# Variants of a nanobody against the regulatory protein ArsR

Our target was the regulatory protein ArsR: MEQVNAILALAALAQSTRLETFRLLVRHEPDGLPAGDIARALAVPHNTMSTHLNILARAGLVSSERRSRLIVYRADVSRLRDLTLFLVQDCCGGNADLCAPLVEALNPCRSSEKVAP

Our starting nanobody, numbered sequentially along its chain, was: QVQLVETGGGLVQPGGSLRLSCTASGFTFRYHLDNWVRQAPGKGLEWLSSISVFGTRALYADSVKGRFTISRDNAKNTLYLQMNSLQPDDTAVYFCAKDALGSDFGDMDYWGQGTQVTVSS

The two are predicted to dock like this:
Amino acid sequence: MEQVNAILALAALAQSTRLETFRLLVRHEPDGLPAGDIARALAVPHNTMSTHLNILARAGLVSSERRSRLIVYRADVSRLRDLTLFLVQDCCGGNADLCAPLVEALNPCRSSEKVAP
Amino acid sequence: QVQLVETGGGLVQPGGSLRLSCTASGFTFRYHLDNWVRQAPGKGLEWLSSISVFGTRALYADSVKGRFTISRDNAKNTLYLQMNSLQPDDTAVYFCAKDALGSDFGDMDYWGQGTQVTVSS
């Protein structure tokens, strides 16, 4: 992940409504939610919600797709993973004691992805 | 089994206060939009208040704005309505109701049994 894209993602999440939108959409995977449902759930006007969803989409944090007559939004969890990896890559610049607890905390998720029976 | 149970109703004098609670059980991992609704004797349902799924924003009907406060404790799975400056026309059965997000054209999907609030001298 390039630094410019990391800054874009962080800036997109640095607002209460956009942070809540991302968390709500993660909870509703894999189905996602229409913009109207997101606006209602967060108690925000529809045009304000559309602006926030556009900012999140430009940052690669959400995607949209048409389902029948509705546009449905989903969180892009892989973008959050890429951002997290970008942030922690500098943590390991020669201090194993600093990074080991952080890597341990992340390993259960990665282990679950890689563990086969 | 999904259940909503309201408590905290009762008799209060005009100008008084009550705090209603709604405890939810049997709900899954998805968020629900939480609401308070009332029904006065012989009248239809009146929406009073909604709280956003993370509890950071609240909406109020004009009839209760400034007097009622909605809040939620997600750890206790409990919705609250603080009612101040109560008047006789606030006399009603008060319901909590939950709207499951992602349903078509969402009527409220889940309702409690209601708690009676009576405001009289």

The structures and binding effects here were all computed, and would need experiments to confirm them.

## Ser52 to Arg, Phe54 to Trp, Leu101 to Pro

The first variant changed Ser52 to Arg, Phe54 to Trp and Leu101 to Pro. The predicted outcome was a large loss of affinity, so the starting design remained our incumbent.

In the binder's CDR2 loop, Phe54 had rested against the target's Glu20, Arg23, Leu24 and Leu42, with Ser52 also meeting Leu42. In CDR3, Leu101 had touched the target's Ala41. The variant could not be placed reliably on ArsR. Perhaps the larger side chains crowded CDR2, though no single mutation could be blamed.

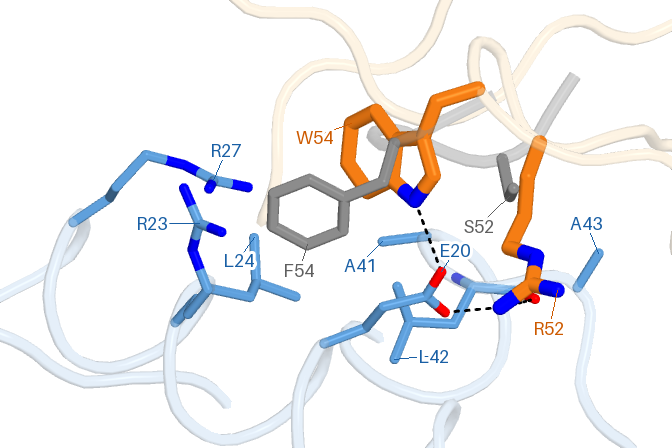
Binder mutations Phe54 to Trp and Ser52 to Arg near target Glu20, Leu24 and Leu42, with old side chains gray, new ones orange and target residues blue. In every panel, a dashed line is a polar contact in that particular model; some don't hold up in repeat predictions, and the text doesn't count them.

## Tyr31 to Asn

When Tyr31 to Asn was set against the incumbent, its predicted binding was superior, and it was carried forward.

This CDR1 tyrosine had leaned on the target's Arg27, whereas asparagine met the neighboring His28. Arg27 gained a backbone hydrogen bond from binder Arg30 and a contact with binder Phe54. The smaller residue may have let both loops settle against that helix.

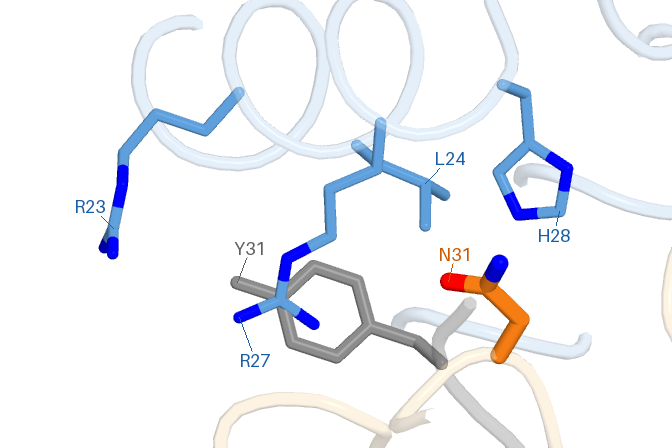
Binder Tyr31 to Asn, with target Arg23, Leu24, Arg27 and His28.

## Asn31 to Ser, Phe54 to Gly, Arg57 to Phe

Together, Asn31 to Ser, Phe54 to Gly and Arg57 to Phe were predicted to leave the nanobody binding far less tightly. The incumbent stayed.

No dependable bound structure emerged. Binder Asn31 had touched target His28, and binder Arg57 had hydrogen-bonded to target Thr17 and formed a salt bridge with Glu20. Phenylalanine could supply neither polar interaction, while glycine removed the whole ring at position 54.

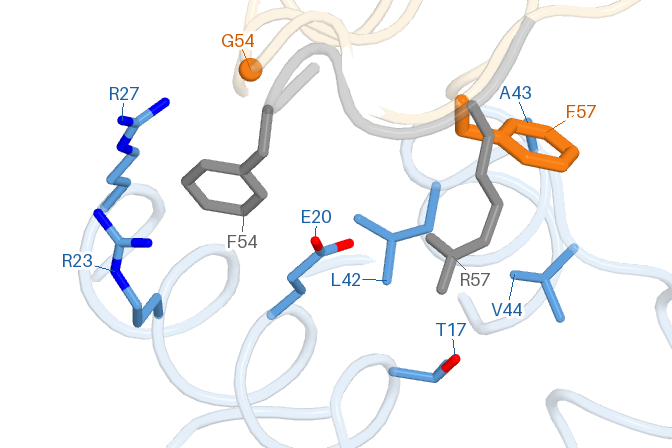
Binder Arg57 to Phe and Phe54 to Gly, overlaid on the earlier design's pose, with target Thr17, Glu20 and Leu42.

## Val53 to Phe, Phe54 to Gly, Asp104 to His

What Val53 to Phe, Phe54 to Gly and Asp104 to His did to modelled binding was weaken it greatly, and none was kept.

Binder Val53 had sat against target Ala41, their backbones hydrogen-bonded, while Asp104 had no regular partner. The variant's placement was uncertain. Apparently, a ring at position 53 could not stand in for the one removed next door.

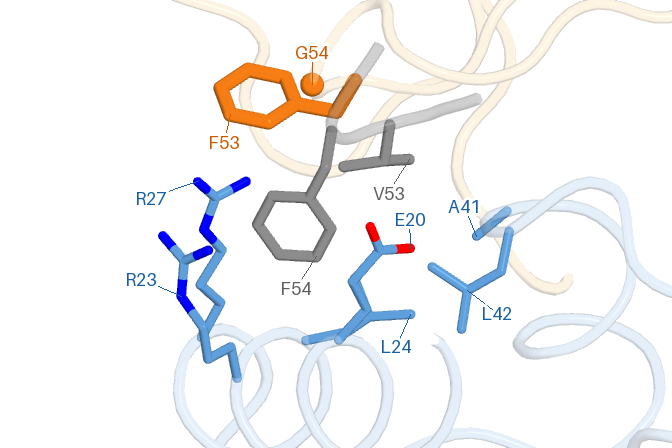
Binder Phe54 to Gly and Val53 to Phe, overlaid on the earlier design's pose, with target Leu24, Ala41 and Leu42.

## Ser52 to Tyr, Phe54 to Tyr, Gly102 to Arg

For Ser52 to Tyr, Phe54 to Tyr and Gly102 to Arg, the prediction was a steep loss of affinity. The incumbent held.

Binder Ser52 and Phe54 had shared the target's Leu42, and Gly102 had made a backbone hydrogen bond to target Asp37. Each mutation added bulk where the proteins already met, so crowding was plausible, but there was no trustworthy complex to inspect.

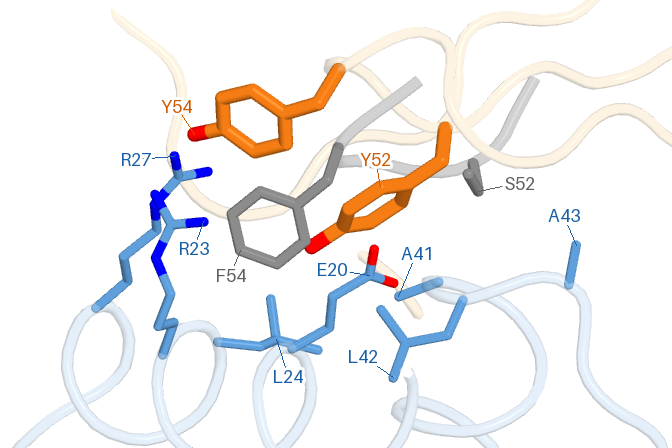
Binder Phe54 to Tyr and Ser52 to Tyr, overlaid on the earlier design's pose, with target Glu20, Leu24 and Leu42.

## Asp34 to Met

Compared with the incumbent, the Asp34 to Met variant was superior in computed binding and took its place.

The contacts did not explain this. Neither residue at this CDR1 position consistently touched ArsR, and binder Leu101 even lost its contact with target Ala41. Replacing a charge with a hydrophobic side chain may have suited the nanobody's own fold.

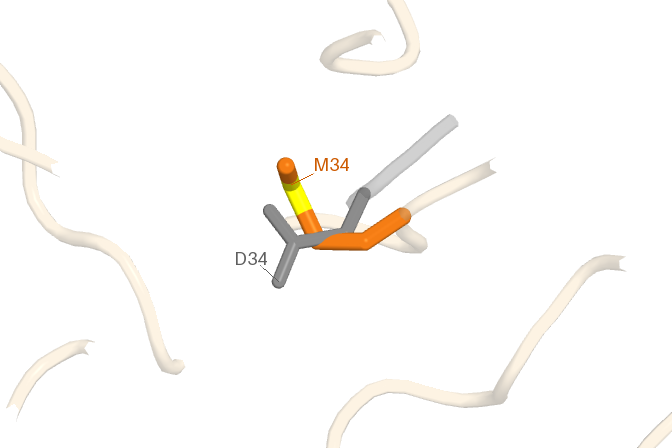
Binder Asp34 to Met, with no target residue near enough to draw.

## Leu33 to Tyr, Phe54 to Leu, Thr56 to Asn

With Leu33 to Tyr, Phe54 to Leu and Thr56 to Asn, the nanobody was expected to bind much less tightly, and the variant was dropped.

Binder Leu33 had touched target Ala43, and Thr56 had hydrogen-bonded to target Glu20. Position 54 stayed hydrophobic, yet no convincing binding arrangement appeared. The flat ring may have mattered, although either accompanying mutation could also have been responsible.

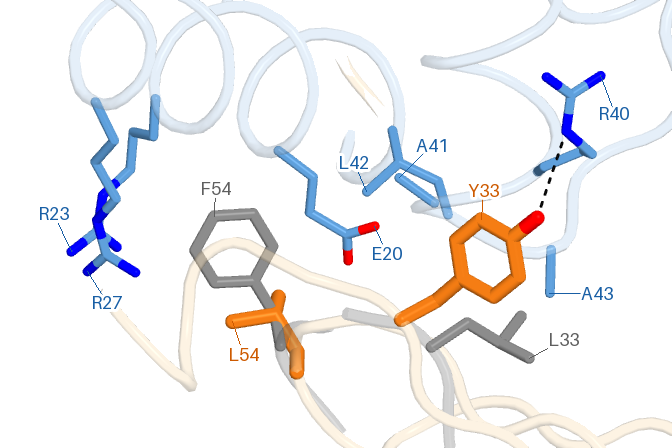
Binder Phe54 to Leu and Leu33 to Tyr, with target Glu20, Arg40, Leu42 and Ala43.

## Asp99 to Asn, Phe105 to Trp, Asp107 to Asn

The effect of Asp99 to Asn, Phe105 to Trp and Asp107 to Asn was to weaken predicted binding, so the incumbent remained.

Binder Asp99 had formed a salt bridge with the target's Arg40, which Phe105 and Asp107 only grazed. None of the replacements held a lasting contact. Removing negative charge beside that arginine seemed the likeliest cost.

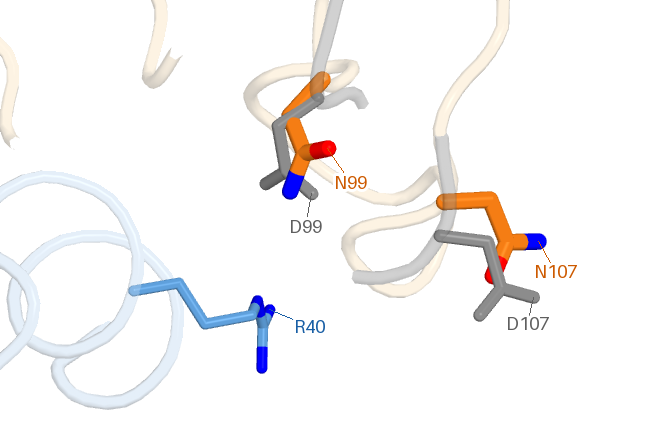
Binder Asp99 to Asn and Asp107 to Asn, with target Arg40.

## Thr56 to Ser, Ser103 to Asn, Asp107 to Gly

Next came Thr56 to Ser, Ser103 to Asn and Asp107 to Gly. The predicted outcome was a gain of affinity, making this the incumbent.

Ser56 kept the hydrogen bond to target Glu20 but lost the packing. Asn103 brushed target Asp37 and Arg40, and Gly107 had no stable contact. The interesting change was at the binder's unmutated Asp104, which now lay against target Pro34 and hydrogen-bonded to Gly36 and Asp37. The mutations may have helped by reshaping CDR3.

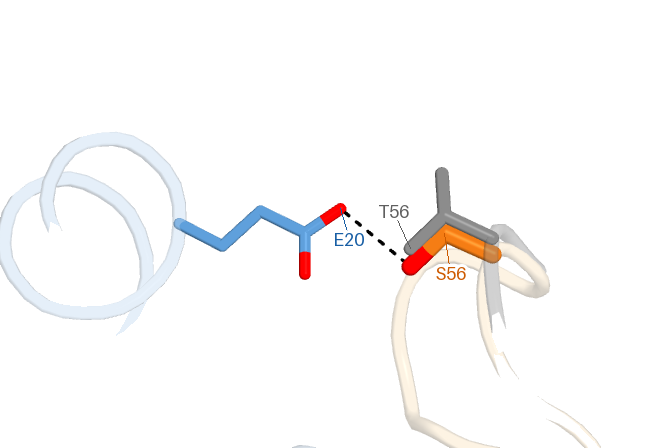
Binder Thr56 to Ser, with target Glu20.

## Arg30 to Lys, Ser56 to Thr, Phe105 to Glu

Set against that incumbent, the variant with Arg30 to Lys, Ser56 to Thr and Phe105 to Glu showed superior modelled binding. All three mutations were kept.

Lys30 met target Arg27 much as arginine had, with a backbone hydrogen bond despite their like charges. Thr56 restored the packing against target Glu20, and Glu105, like phenylalanine, only skimmed target Asp37 and Arg40. Binder Asp104 added contact with target Gly36 and a hydrogen bond to the Asp37 backbone. These gains may have contributed, but the credit could not be divided.

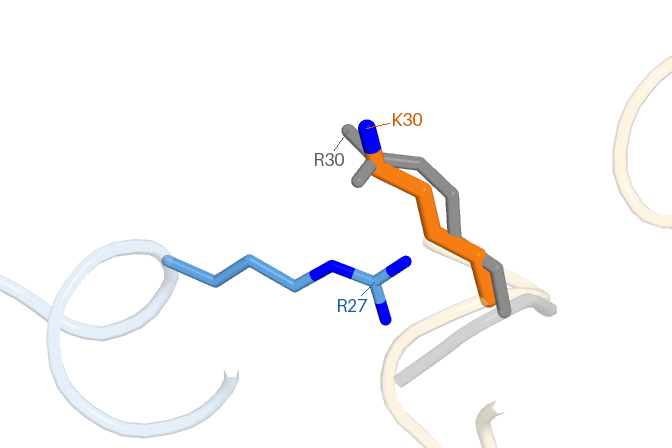
Binder Arg30 to Lys, with target Arg27.

## Asn31 to Gln, Gly102 to Tyr, Asp104 to Tyr

By prediction, Asn31 to Gln, Gly102 to Tyr and Asp104 to Tyr left the nanobody binding far less tightly. The incumbent stood.

There were new contacts: Gln31 hydrogen-bonded to the backbone of target Arg27, and Tyr102 reached target Gly32, Leu33 and Pro34. But Tyr104 retained only the contact with target Leu70, giving up the aspartate's hydrogen bonds to Gly36, Asp37 and Arg40. Losing that network probably outweighed the additions.

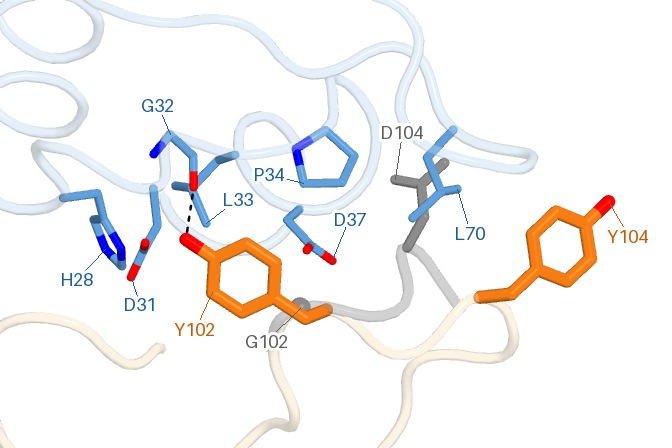
Binder Asp104 to Tyr and Gly102 to Tyr, with target Gly32, Pro34, Asp37 and Leu70.

## Lys30 to Asp, Val53 to Leu, Gly102 to Arg

What Lys30 to Asp, Val53 to Leu and Gly102 to Arg did to computed binding was weaken it sharply, so they were discarded.

Asp30 formed a salt bridge with target Arg27, and Leu53 kept its hold on target Ala41 while reaching Leu42. However, the backbone hydrogen bond from position 102 moved from target Asp37 to Arg40. Binder Asn31, Leu33 and Phe54 also lost their packing against target His28, Arg40 and Leu24, respectively. The local gains seemingly came at the expense of the wider fit.

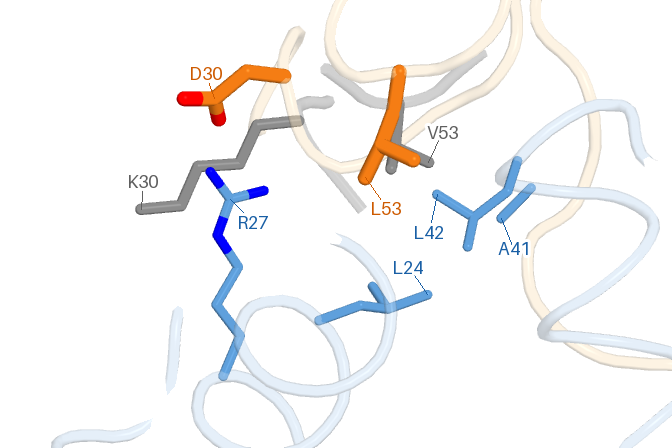
Binder Val53 to Leu and Lys30 to Asp, with target Leu24, Arg27, Ala41 and Leu42.

## Val53 to Tyr, Phe54 to Trp, Glu105 to Gln

For Val53 to Tyr, Phe54 to Trp and Glu105 to Gln, the predicted result was a large loss of affinity, leaving the incumbent in place.

The variant had no well-defined position on ArsR. Since binder Glu105 had made only glancing contacts, suspicion fell on the enlarged CDR2 side chains, where valine and phenylalanine had fitted against target Ala41 and Leu42.

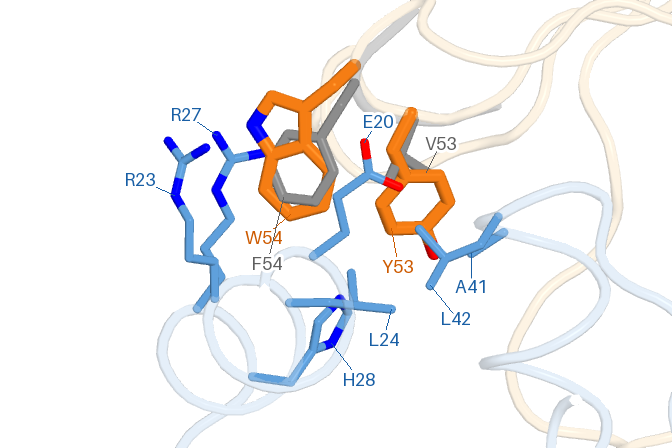
Binder Phe54 to Trp and Val53 to Tyr, with target Leu24, Arg27, Ala41 and Leu42.

## Lys30 to Arg, Thr56 to Ser, Asn103 to Thr

The variant with Lys30 to Arg, Thr56 to Ser and Asn103 to Thr was practically indistinguishable in predicted binding from the incumbent, which stayed.

These conservative mutations preserved the hydrogen bonds to target Arg27 and Glu20 and the faint contacts with Asp37 and Leu70. Binder positions 56 and 104 lost packing against target Glu20 and Gly36, respectively, without an evident net cost.

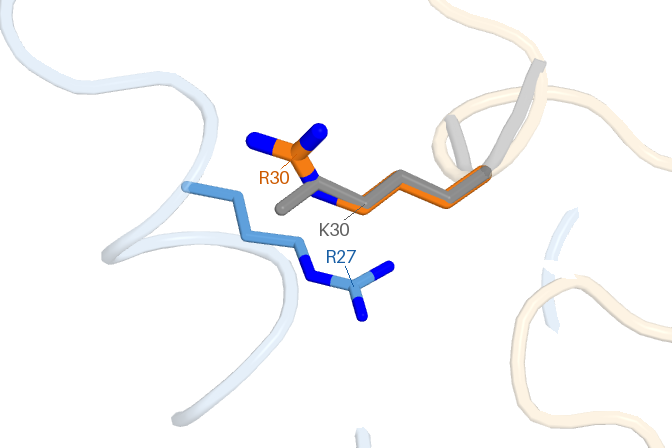
Binder Lys30 to Arg, with target Arg27.

## Val53 to Phe

On its own, Val53 to Phe was expected to leave the nanobody binding far less tightly, and it was not kept.

Valine had nestled against target Ala41, backbone bonded to backbone, whereas phenylalanine gave no reliable complex. The ring was probably too large for that close approach. This mutation alone could therefore have accounted for the earlier result in which it accompanied Phe54 to Gly and Asp104 to His.

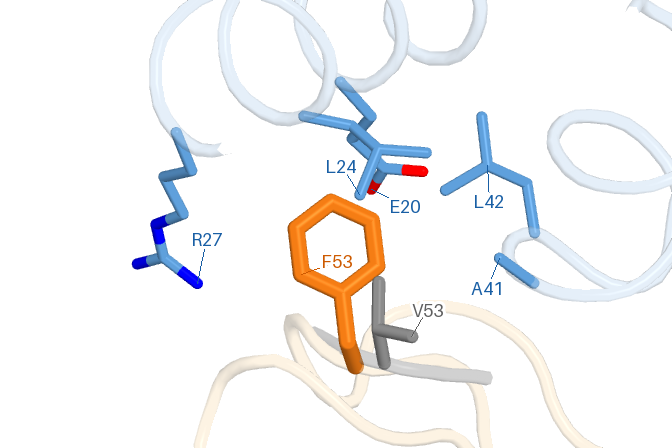
Binder Val53 to Phe, with target Leu24, Arg27, Ala41 and Leu42.

## Phe54 to Glu, Asn103 to Phe, Glu105 to Asn

The effect of Phe54 to Glu, Asn103 to Phe and Glu105 to Asn was to weaken modelled binding severely. The incumbent held.

Binder positions 103 and 105 had scarcely met ArsR. At position 54, glutamate would have brought negative charge beside the target's Glu20 and hydrophobic Leu24 and Leu42. That mismatch was a likely cause, though the variant's binding geometry was unresolved.

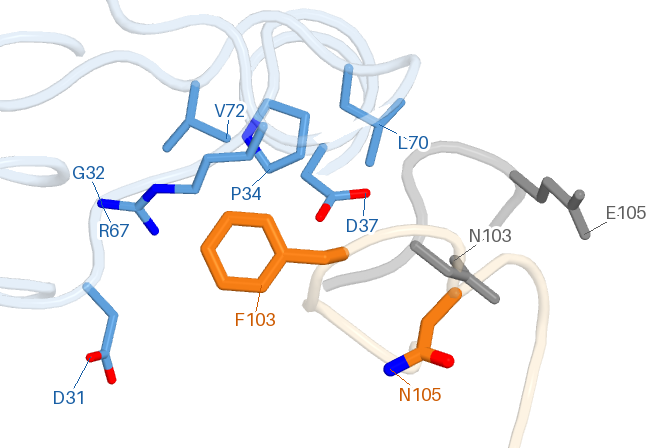
Binder Asn103 to Phe and Glu105 to Asn, with target Pro34, Asp37, Arg67 and Leu70.

## The resulting design and what ArsR favored

The best design overall carried Arg30 to Lys, Tyr31 to Asn, Asp34 to Met, Ser103 to Asn, Phe105 to Glu and Asp107 to Gly. It ranked far above the start in predicted binding, with a confidently modelled interface.

Its sequence was: QVQLVETGGGLVQPGGSLRLSCTASGFTFKNHLMNWVRQAPGKGLEWLSSISVFGTRALYADSVKGRFTISRDNAKNTLYLQMNSLQPDDTAVYFCAKDALGNDEGGMDYWGQGTQVTVSS

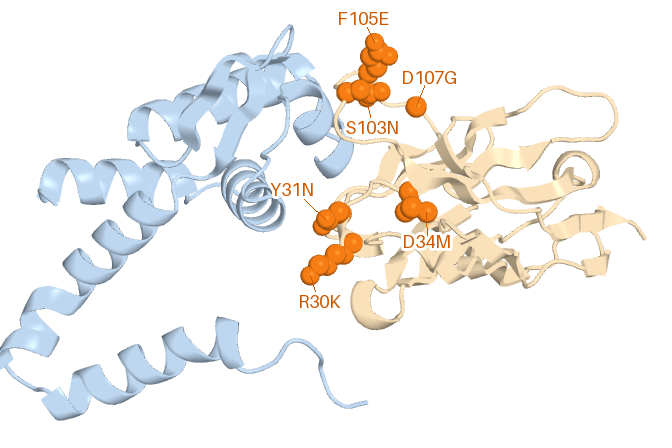
The whole final complex, with ArsR pale blue, the nanobody pale orange and side chains differing from the start as orange spheres.

So what did this target want from a binder? In CDR2, the predictions favored small Ser52 and compact Val53 against target Leu42 and Ala41, with Phe54 lying between Leu42 and the helix spanning Glu20 to Arg27. The target's Glu20 was served by a hydroxyl at binder position 56 and the positive charge of Arg57. In CDR1, they preferred asparagine to tyrosine at 31 and methionine to aspartate at 34, and accepted lysine or arginine at 30. In CDR3, they favored acidic Asp99 opposite target Arg40, with Gly102 and Asp104 hydrogen-bonding around target Asp37.

The clearest thing to avoid was a bulky ring at binder position 53. The predictions also went against every variant that replaced Ser52, Phe54, Asp99, Gly102 or Asp104, although none of those was changed alone. They favored keeping the snug CDR2 fit and the polar CDR3 network over adding contacts with larger side chains.